# A minibinder against a bacterial response regulator receiver protein

Target: MLAQNRDDLFAVLRHLKLLLVEDDELIRDSLALFFANEGCRLEVQASAEDGLQLVRVREFDVVITDFRLPGMSGLEFLRILQEMQPEAQKILLTAYMNEEVLAEAFRLGVHEFIEKPIATEDIEEALARLIRRRSPTRPTLPGGV

Starting binder: PSRRERRIERLEERLAELEQLVKDNLINPETAKEMVEKLKVKLEASKGDPEEYEQVFGLIEFNYGIIFRAPRNKKRNLEEMEEIREELEELQ

Modelled complex:
Amino acid sequence: MLAQNRDDLFAVLRHLKLLLVEDDELIRDSLALFFANEGCRLEVQASAEDGLQLVRVREFDVVITDFRLPGMSGLEFLRILQEMQPEAQKILLTAYMNEEVLAEAFRLGVHEFIEKPIATEDIEEALARLIRRRSPTRPTLPGGV
Amino acid sequence: PSRRERRIERLEERLAELEQLVKDNLINPETAKEMVEKLKVKLEASKGDPEEYEQVFGLIEFNYGIIFRAPRNKKRNLEEMEEIREELEELQ
């Protein structure tokens, strides 16, 4: 991703409410640092159950969850989230995907997937695609923008 | 409120947000450097597990990216704060 497009991406993201559900402390802390360094508001939870408690009292624009979580799985979490906050954009963080998992994720409206190990470029590209889909494209009227 | 008054309010809100980011050290690379040191210890411990090794190495690279970007991000925020202060002075 070009540096200019990266700056434009984070200018939008700074106004959004972001949630991460991830049980691995090192991954969770690394992502928290990444978003904090860009000035974004990221809420972090170590479990899907704690994530749902927060979702009951706060609205989120983007939710990132690990697929494999102890207890409630990431897909179960996203299924409940879809009922509670259908406008929330969903990103699934995963080390491994098969066709059945992908099909269920798509049915739940998962918009982006990020493979582990996490890389800056993959996160930025996924978020950029997600923001483009979220923002309505205004048709250009005759004579210009 | 007038259009000028709304602009002033938005600029003051943005300035407060930037001041908080700079003040709270949310762009502080020292925290990411501490994370890299923790990850280096875990990387050595993971040499017997290729999948874990790759994951930890990826996190090290990820945190180095944070460290390298932090000075640029801070500079950008300070420059924007100065621009906002100049605009507010002109509007008031």

Every structure and outcome here reflects a prediction of the interface, not a laboratory measurement.

## The binder's loop and central helical face

The first mutant, p.Leu26Glu, replaced a binder loop leucine that rested on target Ala36. The modelled interface improved greatly, and this became the reference. Glu26 made no lasting target contact, so the contacts did not explain the gain.

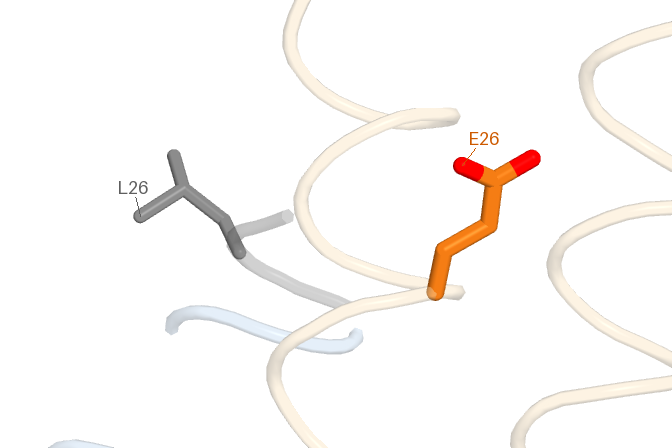
Close-up of p.Leu26Glu, with the old binder overlaid on the new pose (old side chain gray, new orange; target residues are blue in close-ups, but none is near enough here). Dashes in these pictures mark polar contacts in a single prediction; the description keeps to bonds found in a majority of the models.

In p.Leu39Met/p.Arg72Leu/p.Arg76Ser, the binder's original Leu39 (helix 2) had touched target Leu26. On helix 3, Arg72 had lain near target Arg6, while Arg76, near target Arg14, had paired with target Asp7 and Glu38. Binding was predicted to weaken sharply. No reliable pose emerged; losing the salt bridges may have contributed, but the changes could not be separated.

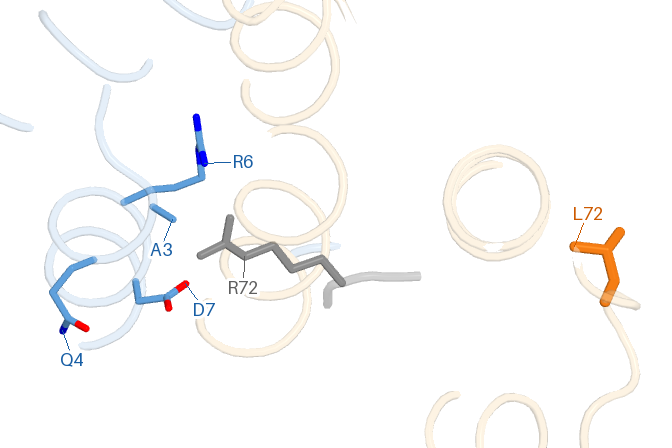
p.Arg72Leu overlaid on the earlier pose, with target Ala3, Gln4, Arg6 and Asp7.

Next came p.Met35Ala/p.Phe62His/p.Arg72Ala. Besides Arg72, it altered binder Met35, which had touched target Leu26 and Asp29, and Phe62, which had nestled among target Ser30, Leu31, Phe34, Ile118, Ala119, Thr120 and Ile123. The modelled interface deteriorated severely, again with no dependable pose. A polar histidine probably suited that largely nonpolar pocket poorly, though the other changes could have mattered too.

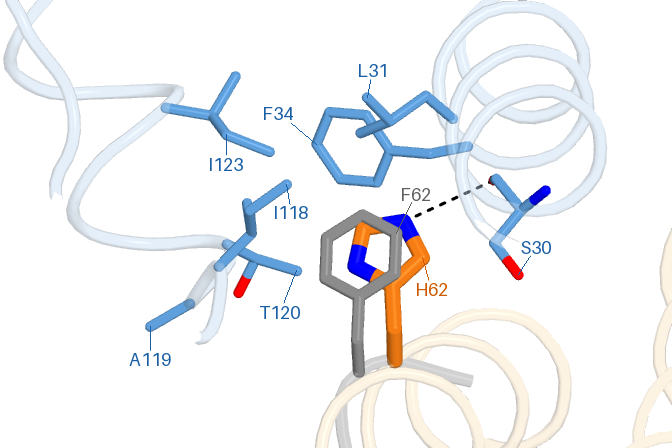
p.Phe62His with target Ser30, Leu31, Phe34, Ile118, Ala119, Thr120 and Ile123.

## Helix 1 and the loop beside target Ala36

The mutant p.Leu21Phe/p.Glu26Leu/p.Glu89Ala changed a helix 1 leucine lying on target Gly39 and two glutamates without steady target contacts. It was predicted to strengthen binding and became the reference. Phe21 spread across target Ala36, Gly39 and Cys40; the restored Leu26 touched target Ala36 and made a backbone hydrogen bond to target Asn37; Ala89 stayed clear. Binder Arg14 also gained a hydrogen bond to the backbone of target Gly39, and binder Glu17 a salt bridge to target Arg41. The flat ring plausibly seated helix 1 against these small residues, although this mutant alone could not assign credit.

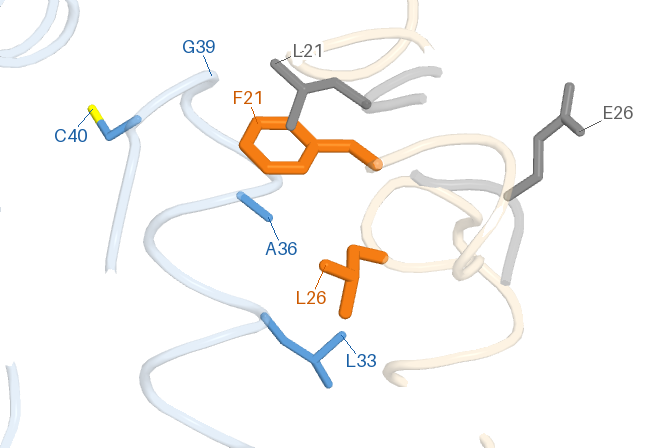
p.Leu21Phe/p.Glu26Leu, old binder overlaid on the new pose, with target Leu33, Ala36, Gly39 and Cys40.

With p.Phe21Leu/p.Lys23Glu/p.Phe68Pro, that ring was replaced along with two residues that had not engaged the target. Predicted binding was badly impaired. Leu21 touched only target Ala36, and the loop lost its hydrogen bond to target Asn37. Reduced coverage may have been compounded by Pro68, since proline disrupts a helix's backbone hydrogen bonding.

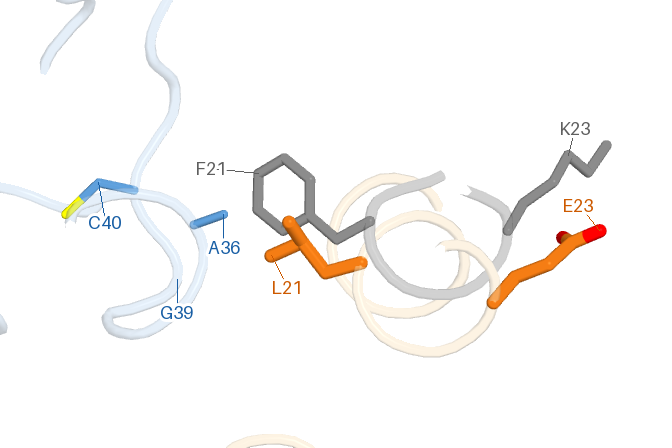
p.Phe21Leu/p.Lys23Glu with target Ala36, Gly39 and Cys40.

The single change p.Leu26Gly removed the loop side chain on target Ala36. The modelled interface deteriorated markedly. Gly26 only grazed target Ala36 and Asn37, and helix 1 lost its links to target Gly39 and Arg41. Because glutamate had earlier served well here without contacts, glycine's flexibility seemed a likelier cause than lost packing alone.

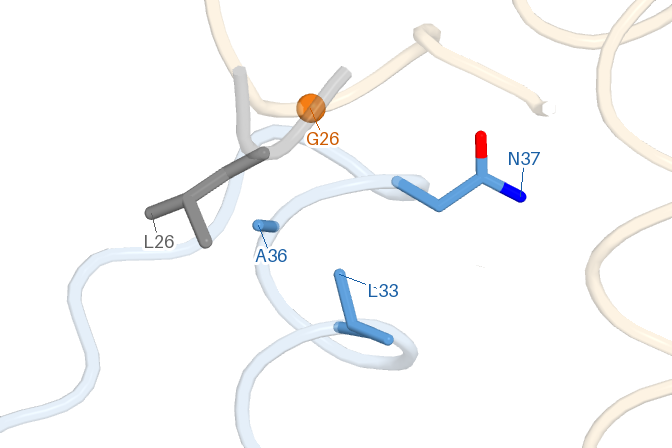
p.Leu26Gly with target Leu33, Ala36 and Asn37.

## Helix 3 beside the target's Lys116–Ala119 loop

Binder Gln55, shortened in p.Gln55Ala, had leaned on target Lys116 and Pro117. Predicted binding was essentially unchanged, and the reference stood. Ala55 merely brushed target Pro117, suggesting that this peripheral packing contributed little.

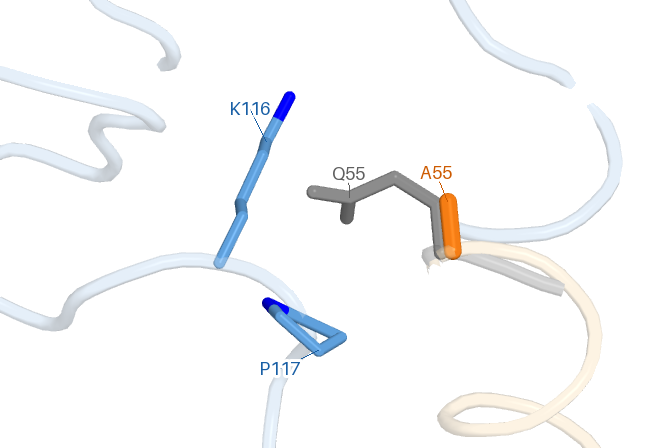
p.Gln55Ala with target Lys116 and Pro117.

The mutant p.Phe21Ile/p.Leu59Phe/p.Phe62Ile replaced the rings at binder positions 21 and 62, plus Leu59, which had contacted target Leu26, Ile27, Ser30 and Ile118. It was predicted to weaken binding greatly. Ile21 retained only target Gly39, and Ile62 only target Phe34 and Thr120, while Phe59 reached target Leu31 but left target Leu26. Isoleucine probably covered too little at the former ring sites, and a new ring nearby did not make up for it.

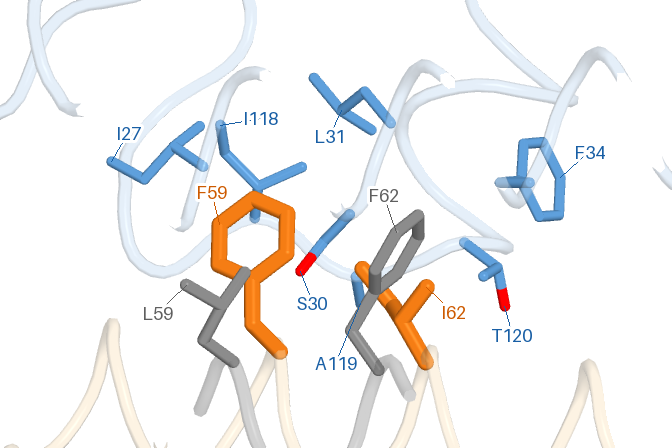
p.Phe62Ile/p.Leu59Phe with target Ile27, Ser30, Leu31, Phe34, Ile118, Ala119 and Thr120.

## Around the target's Ala36–Arg41 stretch

In p.Glu17Trp/p.Leu26Ile/p.Leu39Val, the old binder residues had respectively paired with target Arg41, contacted target Ala36 and Asn37, and touched target Leu26. The modelled interface deteriorated. Ile26 preserved the loop contacts, but Trp17 lay against target Arg41 without a salt bridge, and Val39 scarcely reached target Leu26. Either loss could have mattered, even though binder Glu13 took over the charge pairing.

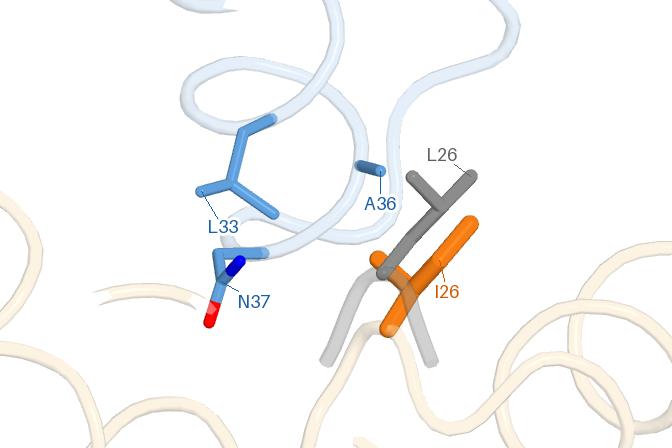
p.Leu26Ile with target Leu33, Ala36 and Asn37.

Then p.Arg14Gln replaced the binder arginine that hydrogen-bonded to the backbone of target Gly39, close to the target's own Arg14. Binding was predicted to weaken substantially. Gln14 found no steady partner, and binder Glu17 let go of target Arg41. Arginine's reach to the backbone apparently outweighed any repulsion between like charges.

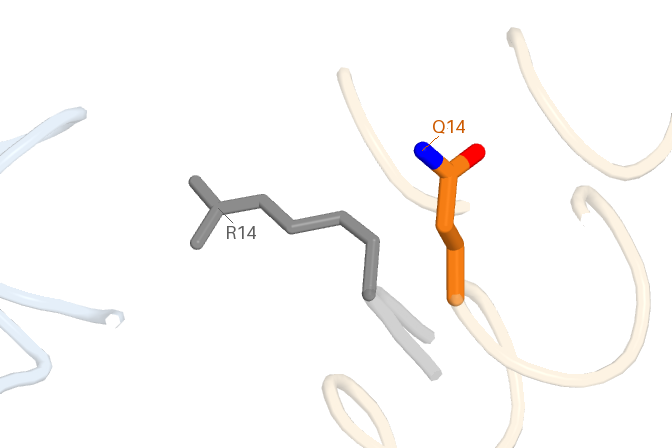
p.Arg14Gln, old binder overlaid on the new pose, with no target residue near enough to draw.

The mutant p.Leu26Glu/p.Val36Ile/p.Asn77Phe altered the binder's loop leucine on target Ala36, a valine without steady target contact, and an asparagine bonded to the backbone of target Asn37. It was predicted to impair binding. Glu26 and Ile36 held no target contact, while Phe77 lay on target Arg14 and Glu38. That packing may have been a poor trade for the hydrogen bonds from positions 26 and 77.

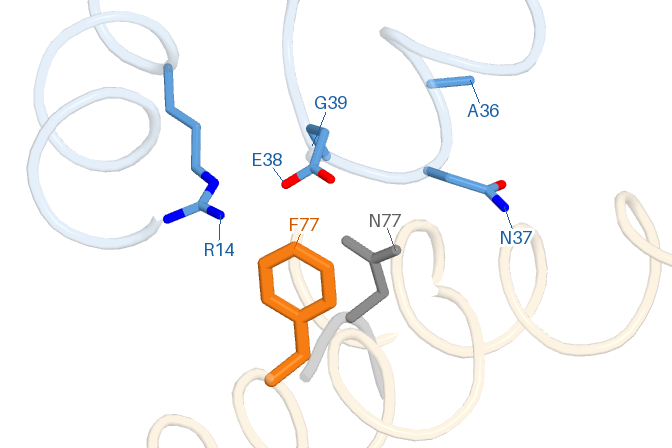
p.Asn77Phe with target Arg14, Ala36, Asn37, Glu38 and Gly39.

## The edge at target Tyr96

The charge reversal p.Glu51Arg affected a helix 3 residue hydrogen-bonded to target Tyr96. The modelled interface held level, so the reference was kept. Arg51 retained a hydrogen bond and also lay against the tyrosine, whose hydroxyl can donate or accept; charge seemed unimportant here.

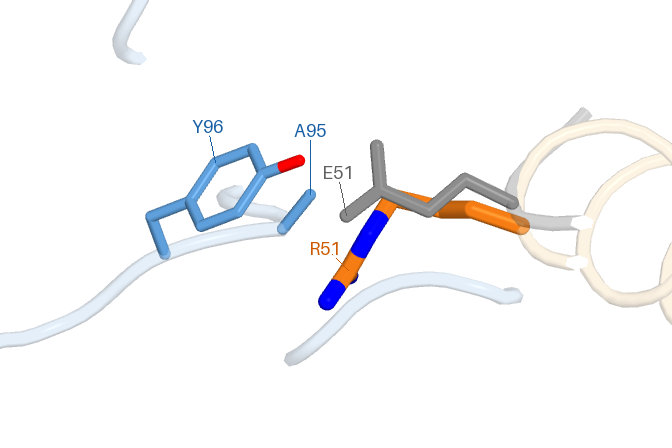
p.Glu51Arg with target Ala95 and Tyr96.

## The nonpolar patch at target Ala36

Binder Ile27, changed in p.Ile27Glu, had sat in the loop against target Ala36. Predicted binding weakened sharply. Glu27 did not engage the target, and helix 1 lost contacts with target Gly39 and Arg41. A carboxylate was presumably a poor partner for alanine's methyl group.

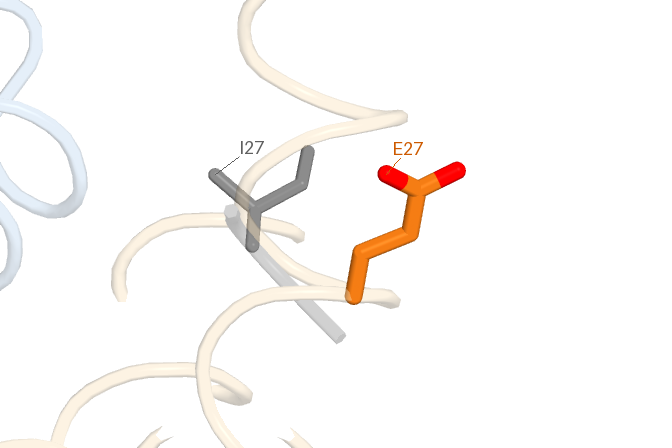
p.Ile27Glu, old binder overlaid on the new pose, with no target residue near enough to draw.

In p.Leu26Glu/p.Glu37Ala/p.Lys38Ile, binder Leu26 had touched target Ala36, Glu37 had lacked a steady partner, and Lys38 had rested on target Leu26. The modelled interface deteriorated. Glu26 and Ala37 stayed off the target, Ile38 hardly reached it, and binder Phe21 slipped from target Ala36. Glutamate's early benefit may have depended on having leucine at position 21, though accompanying changes clouded both of its retests.

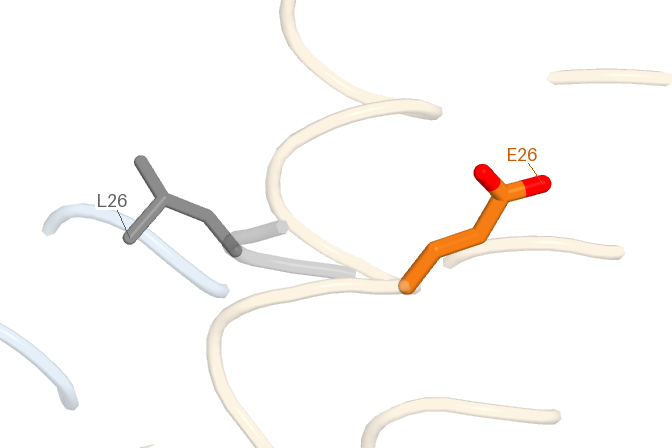
p.Leu26Glu, old binder overlaid on the new pose, with no target residue near enough to draw.

On its own, p.Phe21Leu replaced the ring spanning target Ala36, Gly39 and Cys40. It was predicted to impair binding severely. Leu21 touched only target Gly39, and binder Arg14 and Glu17 lost their polar links. This isolated Phe21 as important, probably because its broad face held helix 1 in place.

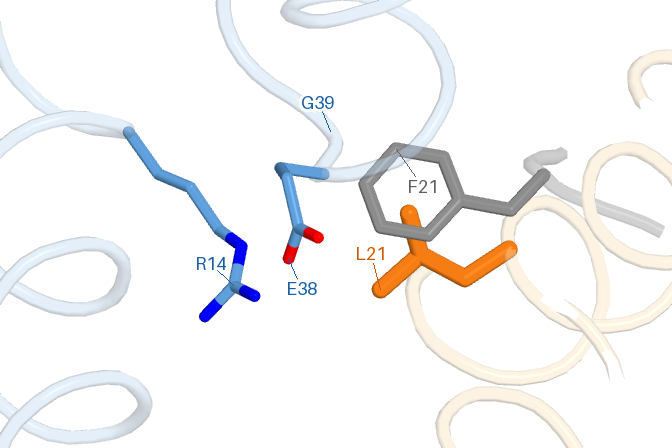
p.Phe21Leu, old binder overlaid on the new pose, with target Arg14, Glu38 and Gly39.

## Helix 3 against target Ser30 and Phe34

Before p.Gln55Lys/p.Asn63Gln/p.Ile66Leu, binder Gln55 had touched target Lys116 and Pro117, Asn63 had hydrogen-bonded to target Ser30, and Ile66 had lain on target Leu33 and Phe34. The modelled interface deteriorated greatly. Lys55 moved to target Ile27 and paired with target Asp24, Gln63 kept the hydrogen bond, and Leu66 added target Thr120. Yet binder Phe21 lost target Ala36 and binder Leu59 lost target Ser30, suggesting that the new contacts came with a poorer overall fit.

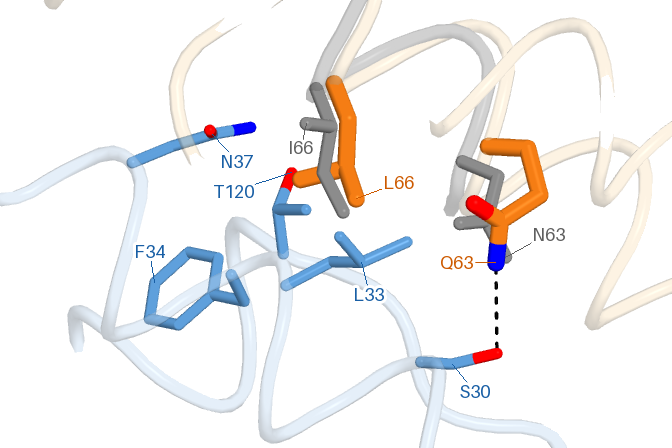
p.Ile66Leu/p.Asn63Gln with target Ser30, Leu33, Phe34, Asn37 and Thr120.

## What the target wants

The best design was the fourth mutant, differing from the start only by p.Leu21Phe/p.Glu89Ala. Its interface was confidently modelled, and its predicted binding was much stronger than the starting binder's.

Final binder: PSRRERRIERLEERLAELEQFVKDNLINPETAKEMVEKLKVKLEASKGDPEEYEQVFGLIEFNYGIIFRAPRNKKRNLEEMEEIREELAELQ

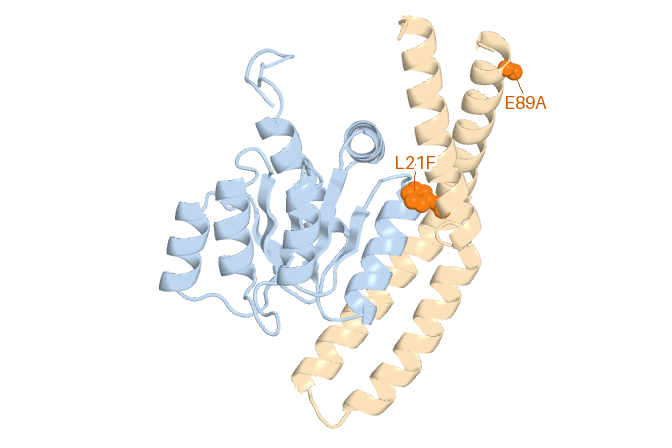
The final complex, target pale blue and binder pale orange, with side chains that differ from the start as orange spheres.

The predictions favored a broad aromatic at binder position 21 over target Ala36, Gly39 and Cys40, arginine at 14 reaching the target backbone, and nonpolar Ile27 on target Ala36. Alongside Phe21, they leaned toward Leu26 and an acidic residue at 17 facing target Arg41.

With evidence only from combined changes, they also favored keeping the binder's hydrophobic Met35, Leu39, Leu59, Ile66 and especially Phe62 against the target's Leu26–Phe34 helix and Ile118 region, with Asn63 and Asn77 supplying hydrogen bonds. Binder positions 51 and 55 tolerated arginine and alanine, respectively. The predictions argued against shrinking either interface phenylalanine, glycine at 26, an acid at 27, proline within helix 3, and removing Arg14 merely because a like charge lay nearby.